Biochemist: Which surface does this nanobody cover on its target, an N-acetyltransferase from a Trueperaceae bacterium?

The target sequence is: MSRASSSSEPEVKHNPAQQRFEIVLEEGTAVLVYMKVGDTLIFHHTEVPEALEGKGLASLLAKTGLDFVRENHITAGALCPFVKGYVEKHPEYQDLIKLRH

The starting binder is: QVQLQESGGGLVQAGGSLKLSCTASGLTGSSYLMGWFRQIARKKREFVASILWSSGEINYLDSVKGRFIISRDDAKNTLYLQMNSLKPEDTAVYYCAAIPESRLGFVTEDDFYWGQGTQVTVSS

The predicted pose of the binder on its target:
């Protein structure tokens, strides 16, 4: 941890050992969990503790995870409903989805 | 059509072991990601373990690493989950799941082939 986040914008950390992106706050930890299959990260679980709901944390996690996929030149899968809905609302990430043949 | 049949669930004491089986029929010649998910009471279904059939690439949920072992028998089209050192928090309905590798992008639960589930209950 190189820096504590300010009260206005929490930091998303990537924990590759646990295959997740996480936001750690006093009230709890929000996570976006994936599994890596070949060149695809499959996001399969999003969890935000009840005390942290309504703060946009799931959207921040989804954005961070999808930006990571783009930066690493791989593709994404969206098994969890939140990430699927996020990609539907944010078409700029739809090029990251592995297309069916 | 693809069909999956689980077996091997039951009641076991904490610290015990169970081995789940999933026999698949109707698979095409394509590569599948196959795996196990579980539904703990009042929670959404969660990923447990997977194996990519063509390569043998394996993934585990972090909380089961070192205790659960996924494996396969290609000749029988059967997926296994050896569950050791079972804990009460492992109590769940366990589902076998399969999806062709070509369909892994932008999927929901409805895109997987699912078994009917097998109950695992771990008593304290």
């Amino acid at each position: 941890m190189s820096r504590a986040s300010s009260s206005s914008e929490p930091e998303v950390k990537h924990n590759p050992a646990q295959q997740r992106f996480e936001i750690v706050l006093e009230e709890g930890t929000a996570v976006l969990v994936y599994m890596k299959v070949g060149d695809t990260l499959i996001f399969h679980h999003t969890e935000v503790p009840e005390a942290l709901e309504g703060k946009g944390l799931a959207s921040l996690l989804a954005k961070t995870g999808l930006d990571f996929v783009r930066e690493n030149h791989i593709t994404a899968g969206a098994l969890c409903p939140f990430v699927k809905g996020y990609v539907e609302k944010h078409p700029e990430y739809q090029d990251l989805i592995k297309l069916r043949h | 059509q693809v069909q999956l049949q689980e077996s091997g669930g039951g009641l076991v004491q904490a610290g015990g072991s169970l081995k789940l089986s999933c026999t698949a029929s109707g698979l095409t010649g394509s590569s599948y990601l196959m795996g196990w998910f579980r539904q703990i009471a009042r929670k959404k279904r969660e990923f447990v373990a997977s194996i990519l059939w063509s390569s043998g690439e394996i993934n585990y949920l972090d909380s089961v690493k070192g205790r659960f072992i996924i494996s396969r028998d290609d000749a029988k089209n059967t997926l296994y989950l050896q569950m050791n050192s079972l804990k009460p928090e492992d109590t769940a309905v366990y589902y076998c799941a399969a999806i062709p590798e070509s369909r892994l992008g932008f999927v929901t639960e409805d895109d997987f082939y699912w078994g009917q589930g097998t109950q695992v209950t771990v008593s304290s």

Structural biologist: It covers the strands carrying target M35, V37, I42 and H44, the loop at L79, the helix at K84 and the tail around K98. CDR2, CDR3 and some framework residues make the contacts. Numbering is sequential along each chain, with no antibody scheme. Every structure and binding outcome here is a computer prediction, and none is measured.

Biochemist: Is binder G105→P, in CDR3, predicted to be better, worse or the same as the start?

Structural biologist: Better. Glycine only grazes target A76, G77, I97 and K98, whereas proline rests against T75, and its ring may also steady the loop. We keep it.

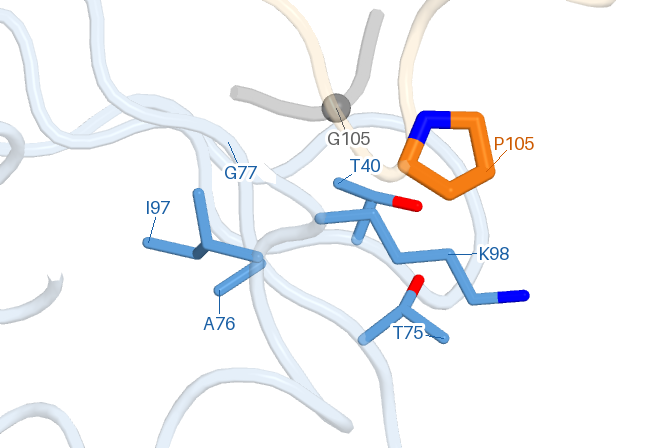
G105→P near target T75, A76 and K98, with the old side chain gray, the new one orange and target residues blue. Here and below, any dashes link polar atoms that lie close in one sampled model; the discussion ignores those that don't recur across predictions.

Biochemist: Should L52→G in CDR2 with V107→P in CDR3 be considered a downgrade from the best design so far?

Structural biologist: Yes, a large predicted downgrade, with no reliable placement on the target. Binder L52 covers target V37, while V107 touches I42 and G77 and forms a backbone hydrogen bond with A78. Glycine removes a hydrophobic side chain and proline removes a backbone NH, so either could be responsible.

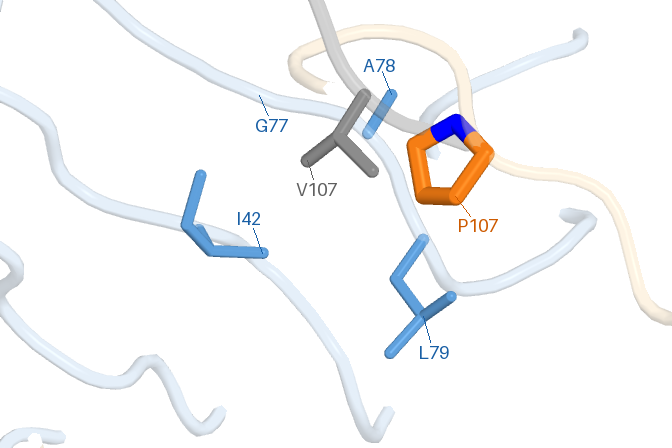
V107→P beside target I42, G77, A78 and L79.

Biochemist: Is the binder improved by F112→L in CDR3?

Structural biologist: It appears not; predicted binding worsens. The phenylalanine ring lies against target L79, which leucine hardly reaches, and binder V107 loses its contact with I42. Being hydrophobic seems insufficient without the ring's reach.

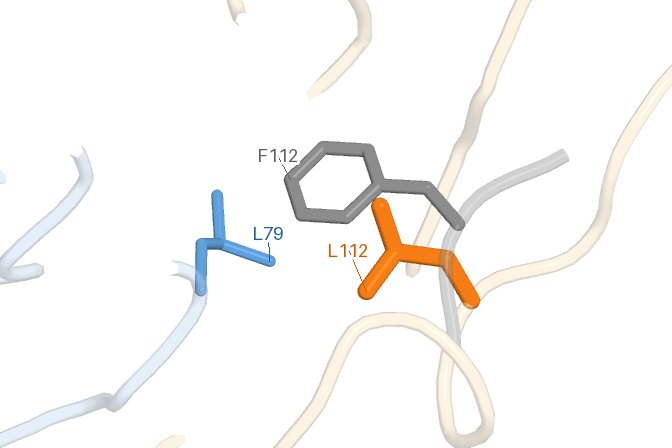
F112→L beside target L79.

Biochemist: Is E57→H in CDR2 with F112→E better, worse or the same?

Structural biologist: Far worse in the prediction, and the binding mode becomes uncertain. Binder E57 only brushes target K36, V37 and G38, while F112 covers L79. A charge would suit that leucine poorly, but the two effects cannot be separated.

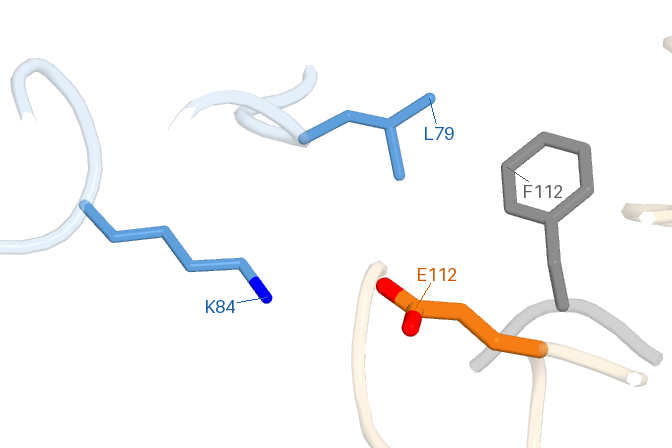
F112→E near target L79 and K84.

Biochemist: Would L52→Y count as a downgrade?

Structural biologist: Yes, a severe one is predicted, leaving no trustworthy complex. Leucine fits against target V37, and the longer tyrosine, with its polar tip, may be hard to accommodate there.

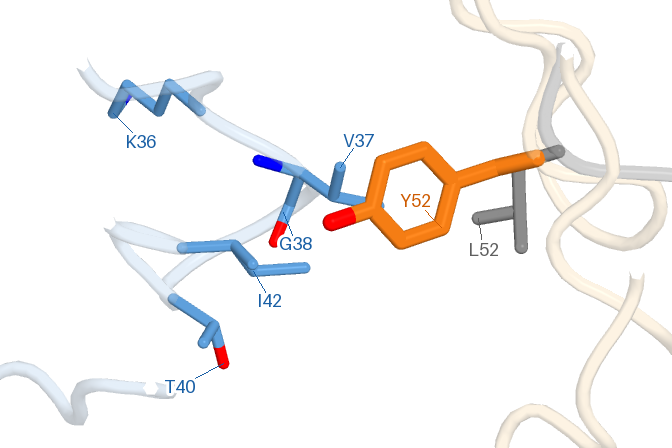
L52→Y laid onto the earlier design's pose, near target K36, V37 and G38.

Biochemist: Does E57→I improve the binder?

Structural biologist: It appears not; modelled binding worsens sharply, and no dependable pose emerges. The glutamate's faint contacts with target K36, V37 and G38 do not explain so large a loss. In the starting design it hydrogen-bonds to the G38 backbone, which an isoleucine side chain cannot do.

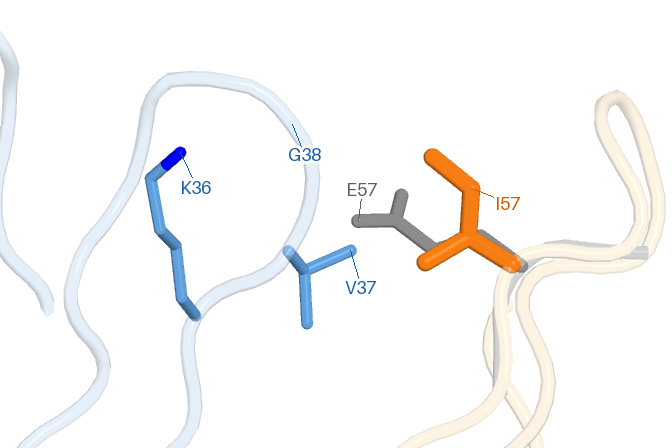
E57→I laid onto the earlier design's pose, near target K36, V37 and G38.

Biochemist: How does V107→I with F112→Y compare with the best design so far?

Structural biologist: It is predicted to be far worse, with no convincing docked position. Binder V107 sits against target I42 and G77, and F112 against L79. Adding a methylene to one and a hydroxyl to the other may disturb a close fit, though neither can be singled out.

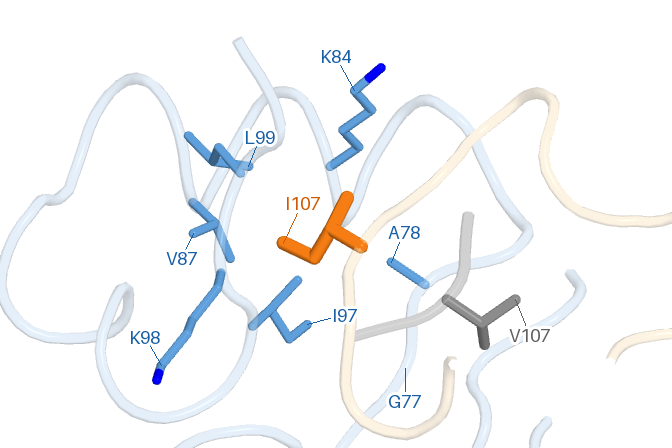
V107→I laid onto the earlier design's pose, near target G77, A78 and I97.

Biochemist: Is D111→N, in CDR3, a downgrade?

Structural biologist: Yes, a predicted downgrade. Aspartate forms a salt bridge with target R100, whereas asparagine holds no lasting contact. Binder P105 and F106 also lose touch with T75 and L96, respectively. Since the two side chains are similar in size, the charge probably helps anchor the loop.

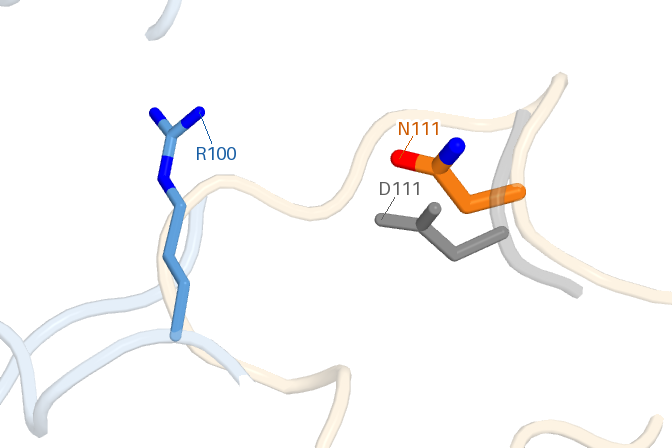
D111→N beside target R100.

Biochemist: Is the binder improved by L104→E in CDR3?

Structural biologist: It appears not; predicted binding falls steeply, and the placement becomes unreliable. Leucine meets target V37, and a carboxylate on that nonpolar patch would probably shed water without gaining a partner.

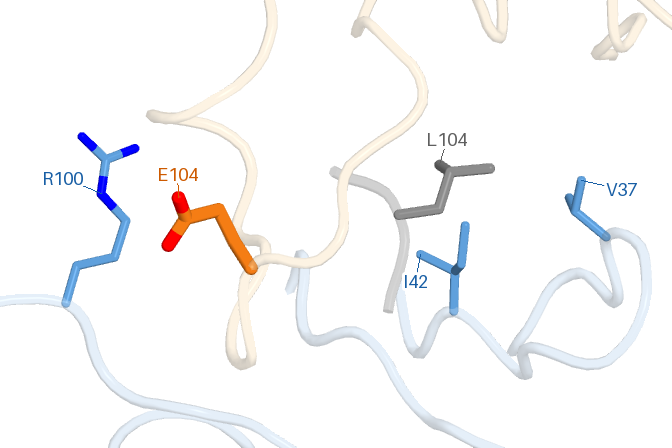
L104→E laid onto the earlier design's pose, near target V37, I42 and R100.

Biochemist: Is L104→I with F106→S, both in CDR3, better, worse or the same?

Structural biologist: Far better, by prediction. Binder residue 104 trades target V37 for T40 and I42. F106 lies across target L96, I97 and K98, while serine keeps the K98 contact, pairs backbone to backbone with A76 and hydrogen-bonds to the L96 backbone. A smaller residue may let the main chain settle closer, but the credit belongs to the pair. Both are carried forward.

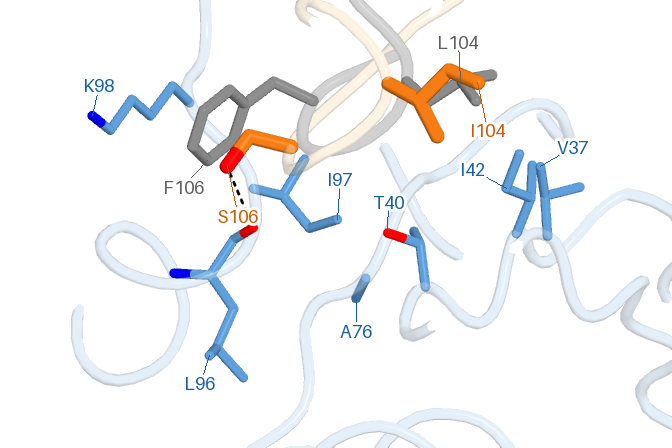
L104→I and F106→S among target T40, I42, A76, L96 and K98.

Biochemist: Should we consider E109→M, in CDR3, a downgrade from that design?

Structural biologist: No, a predicted upgrade. Glutamate only skims target A78 and L79, while methionine settles against L79, plausibly because a flexible nonpolar chain suits an exposed leucine. Binder E57 also regains its hydrogen bond to G38, and S106 now bonds to the K98 backbone. The methionine stays.

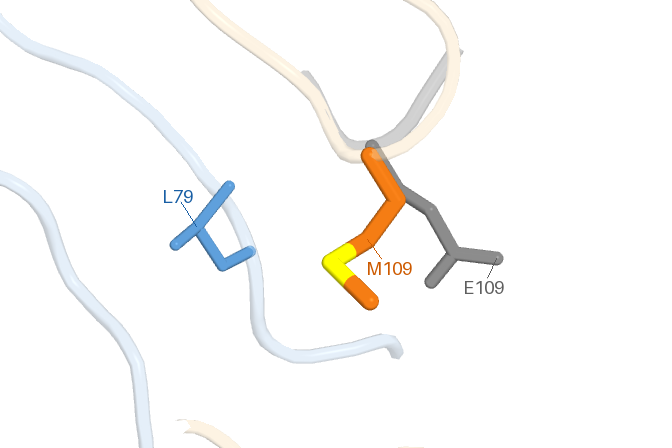
E109→M beside target L79.

Biochemist: Does S106→G improve the binder?

Structural biologist: It appears so in the prediction. Serine makes a backbone pairing with target A76 and a hydrogen bond to the K98 backbone. Glycine pairs with both through its own main chain, and binder D110 gains contact with R100. Having no side chain may ease the fit between the two target segments. This becomes the best design so far.

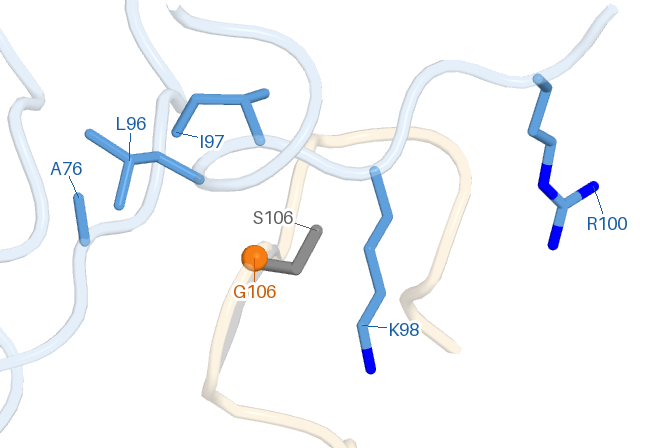
S106→G near target A76, K98 and R100.

Biochemist: Is L52→F with G106→R better, worse or the same?

Structural biologist: Far worse, as computed. Phenylalanine keeps target V37 and adds M35. Arginine retains both backbone pairings, spreads over T75, L96, I97 and K98, and bonds to the D95 backbone. Although other contacts also appear, binder E57, P105 and V107 lose their holds on G38, T75 and I42. The added bulk may displace neighbours, but either replacement could be the cause.

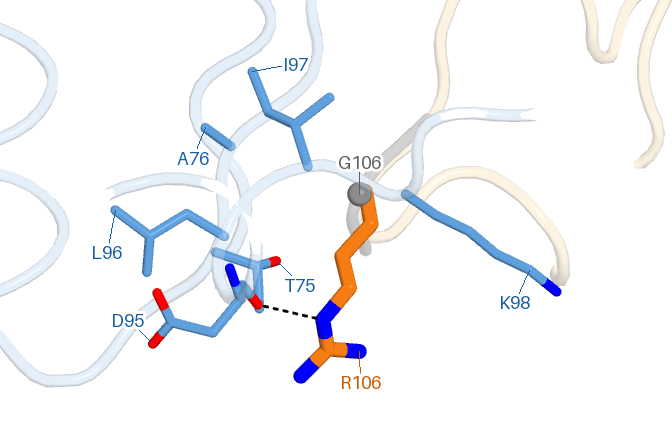
G106→R among target T75, A76, D95, L96, I97 and K98.

Biochemist: Is V107→L a downgrade?

Structural biologist: No, essentially a lateral move in predicted binding. Leucine preserves valine's contact with target I42 and its backbone bond to A78, and also reaches G77 and L79. The extra contact brings no evident benefit, so valine stays.

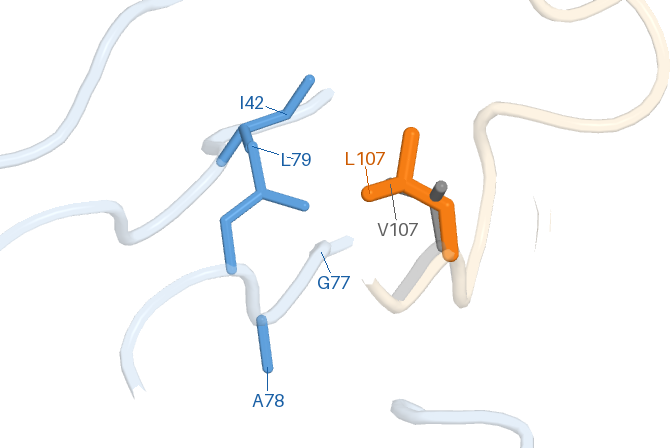
V107→L beside target I42, G77, A78 and L79.

Biochemist: Is the binder improved by G106→D?

Structural biologist: It appears not; expected binding is much weaker. Aspartate keeps the pairing with target A76, touches I97 and forms a salt bridge with R100. However, glycine's backbone bond to K98 disappears, as does the contact of binder D110 with R100. The new charge may compete with the acids already beside that arginine.

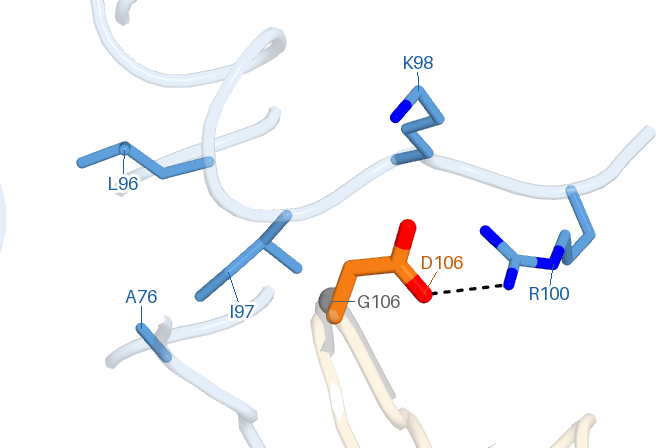
G106→D near target A76, I97, K98 and R100.

Biochemist: Is S50→Y, in CDR2, better, worse or the same?

Structural biologist: It is predicted to be worse. Serine scarcely meets target M35, and tyrosine covers both M35 and V37. But binder N59 loses M35 and E57 loses its bond to G38, suggesting that the ring crowds its neighbours.

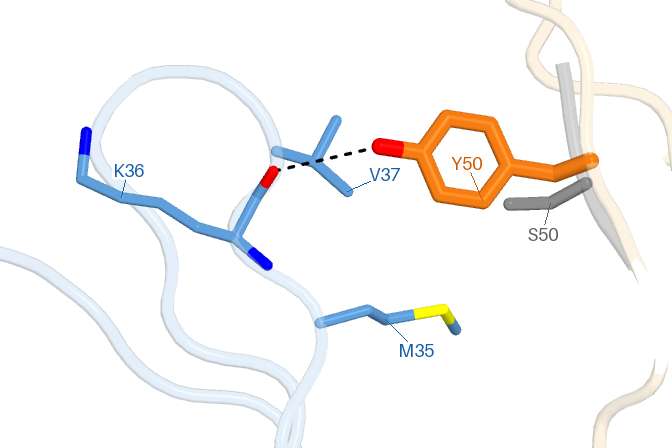
S50→Y near target M35, K36 and V37.

Biochemist: Would N59→G in CDR2 with D110→Q in CDR3 be a downgrade?

Structural biologist: No, the prediction is about level. Binder N59 hydrogen-bonds to target Q19 and touches M35, while D110 forms a salt bridge with K84 and touches R100. The replacements leave only glancing contacts, and the E57 bond to G38 goes too. New contacts from binder S50 to M35, L61 to H45 and R103 to the K98 backbone may compensate. Neither replacement is kept.

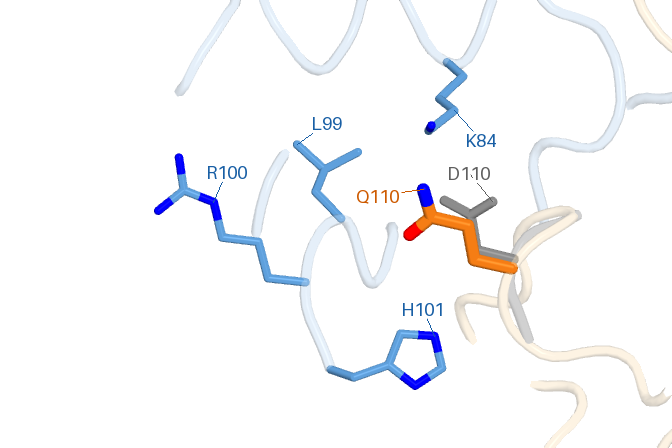
D110→Q near target K84, L99, R100 and H101.

Biochemist: Which design is best overall?

Structural biologist: The one combining L104→I, G105→P, F106→G (by way of serine) and E109→M. It is predicted to bind far better than the start, with a confidently modelled interface.

Its sequence is: QVQLQESGGGLVQAGGSLKLSCTASGLTGSSYLMGWFRQIARKKREFVASILWSSGEINYLDSVKGRFIISRDDAKNTLYLQMNSLKPEDTAVYYCAAIPESRIPGVTMDDFYWGQGTQVTVSS

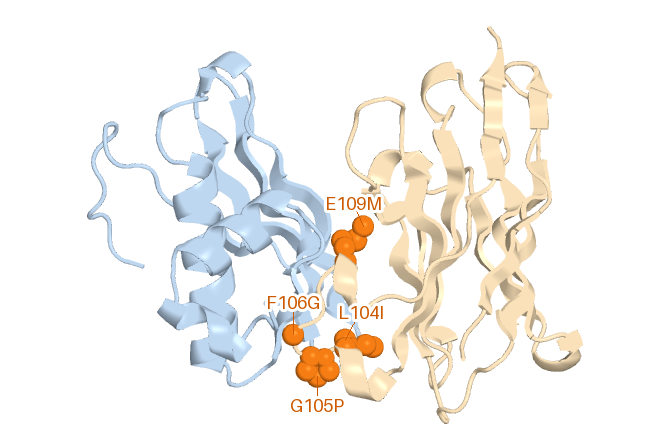
The whole final complex, with the target pale blue, the binder pale orange and side chains that differ from the start as orange spheres.

Biochemist: What does this target want from a binder?

Structural biologist: The predictions favor a CDR3 that lies close enough to bond through its main chain. That means glycine at binder 106, pairing with target A76 and K98, and valine or leucine at 107, pairing with A78 and covering I42. Beside them, isoleucine at 104 meets T40 and proline at 105 meets T75.

They also favor nonpolar cover for target L79, from binder M109, F112 and framework F37, and a negative charge at binder 111 facing R100. Framework F47 covers target M35 and H44, though it is never varied. In CDR2, the preference is for leucine at 52 against V37, glutamate at 57 near G38 and a small residue at 50. Binder N59 and D110 seem more negotiable, at least when replaced together.

The predictions argue against tyrosine at 50 or 52, isoleucine at 57, an acid at 104 or 106, a neutral amide at 111 and a shorter side chain at 112. Extra contacts are no guarantee of better predicted binding here, especially when they cost the hydrogen bonds already in place.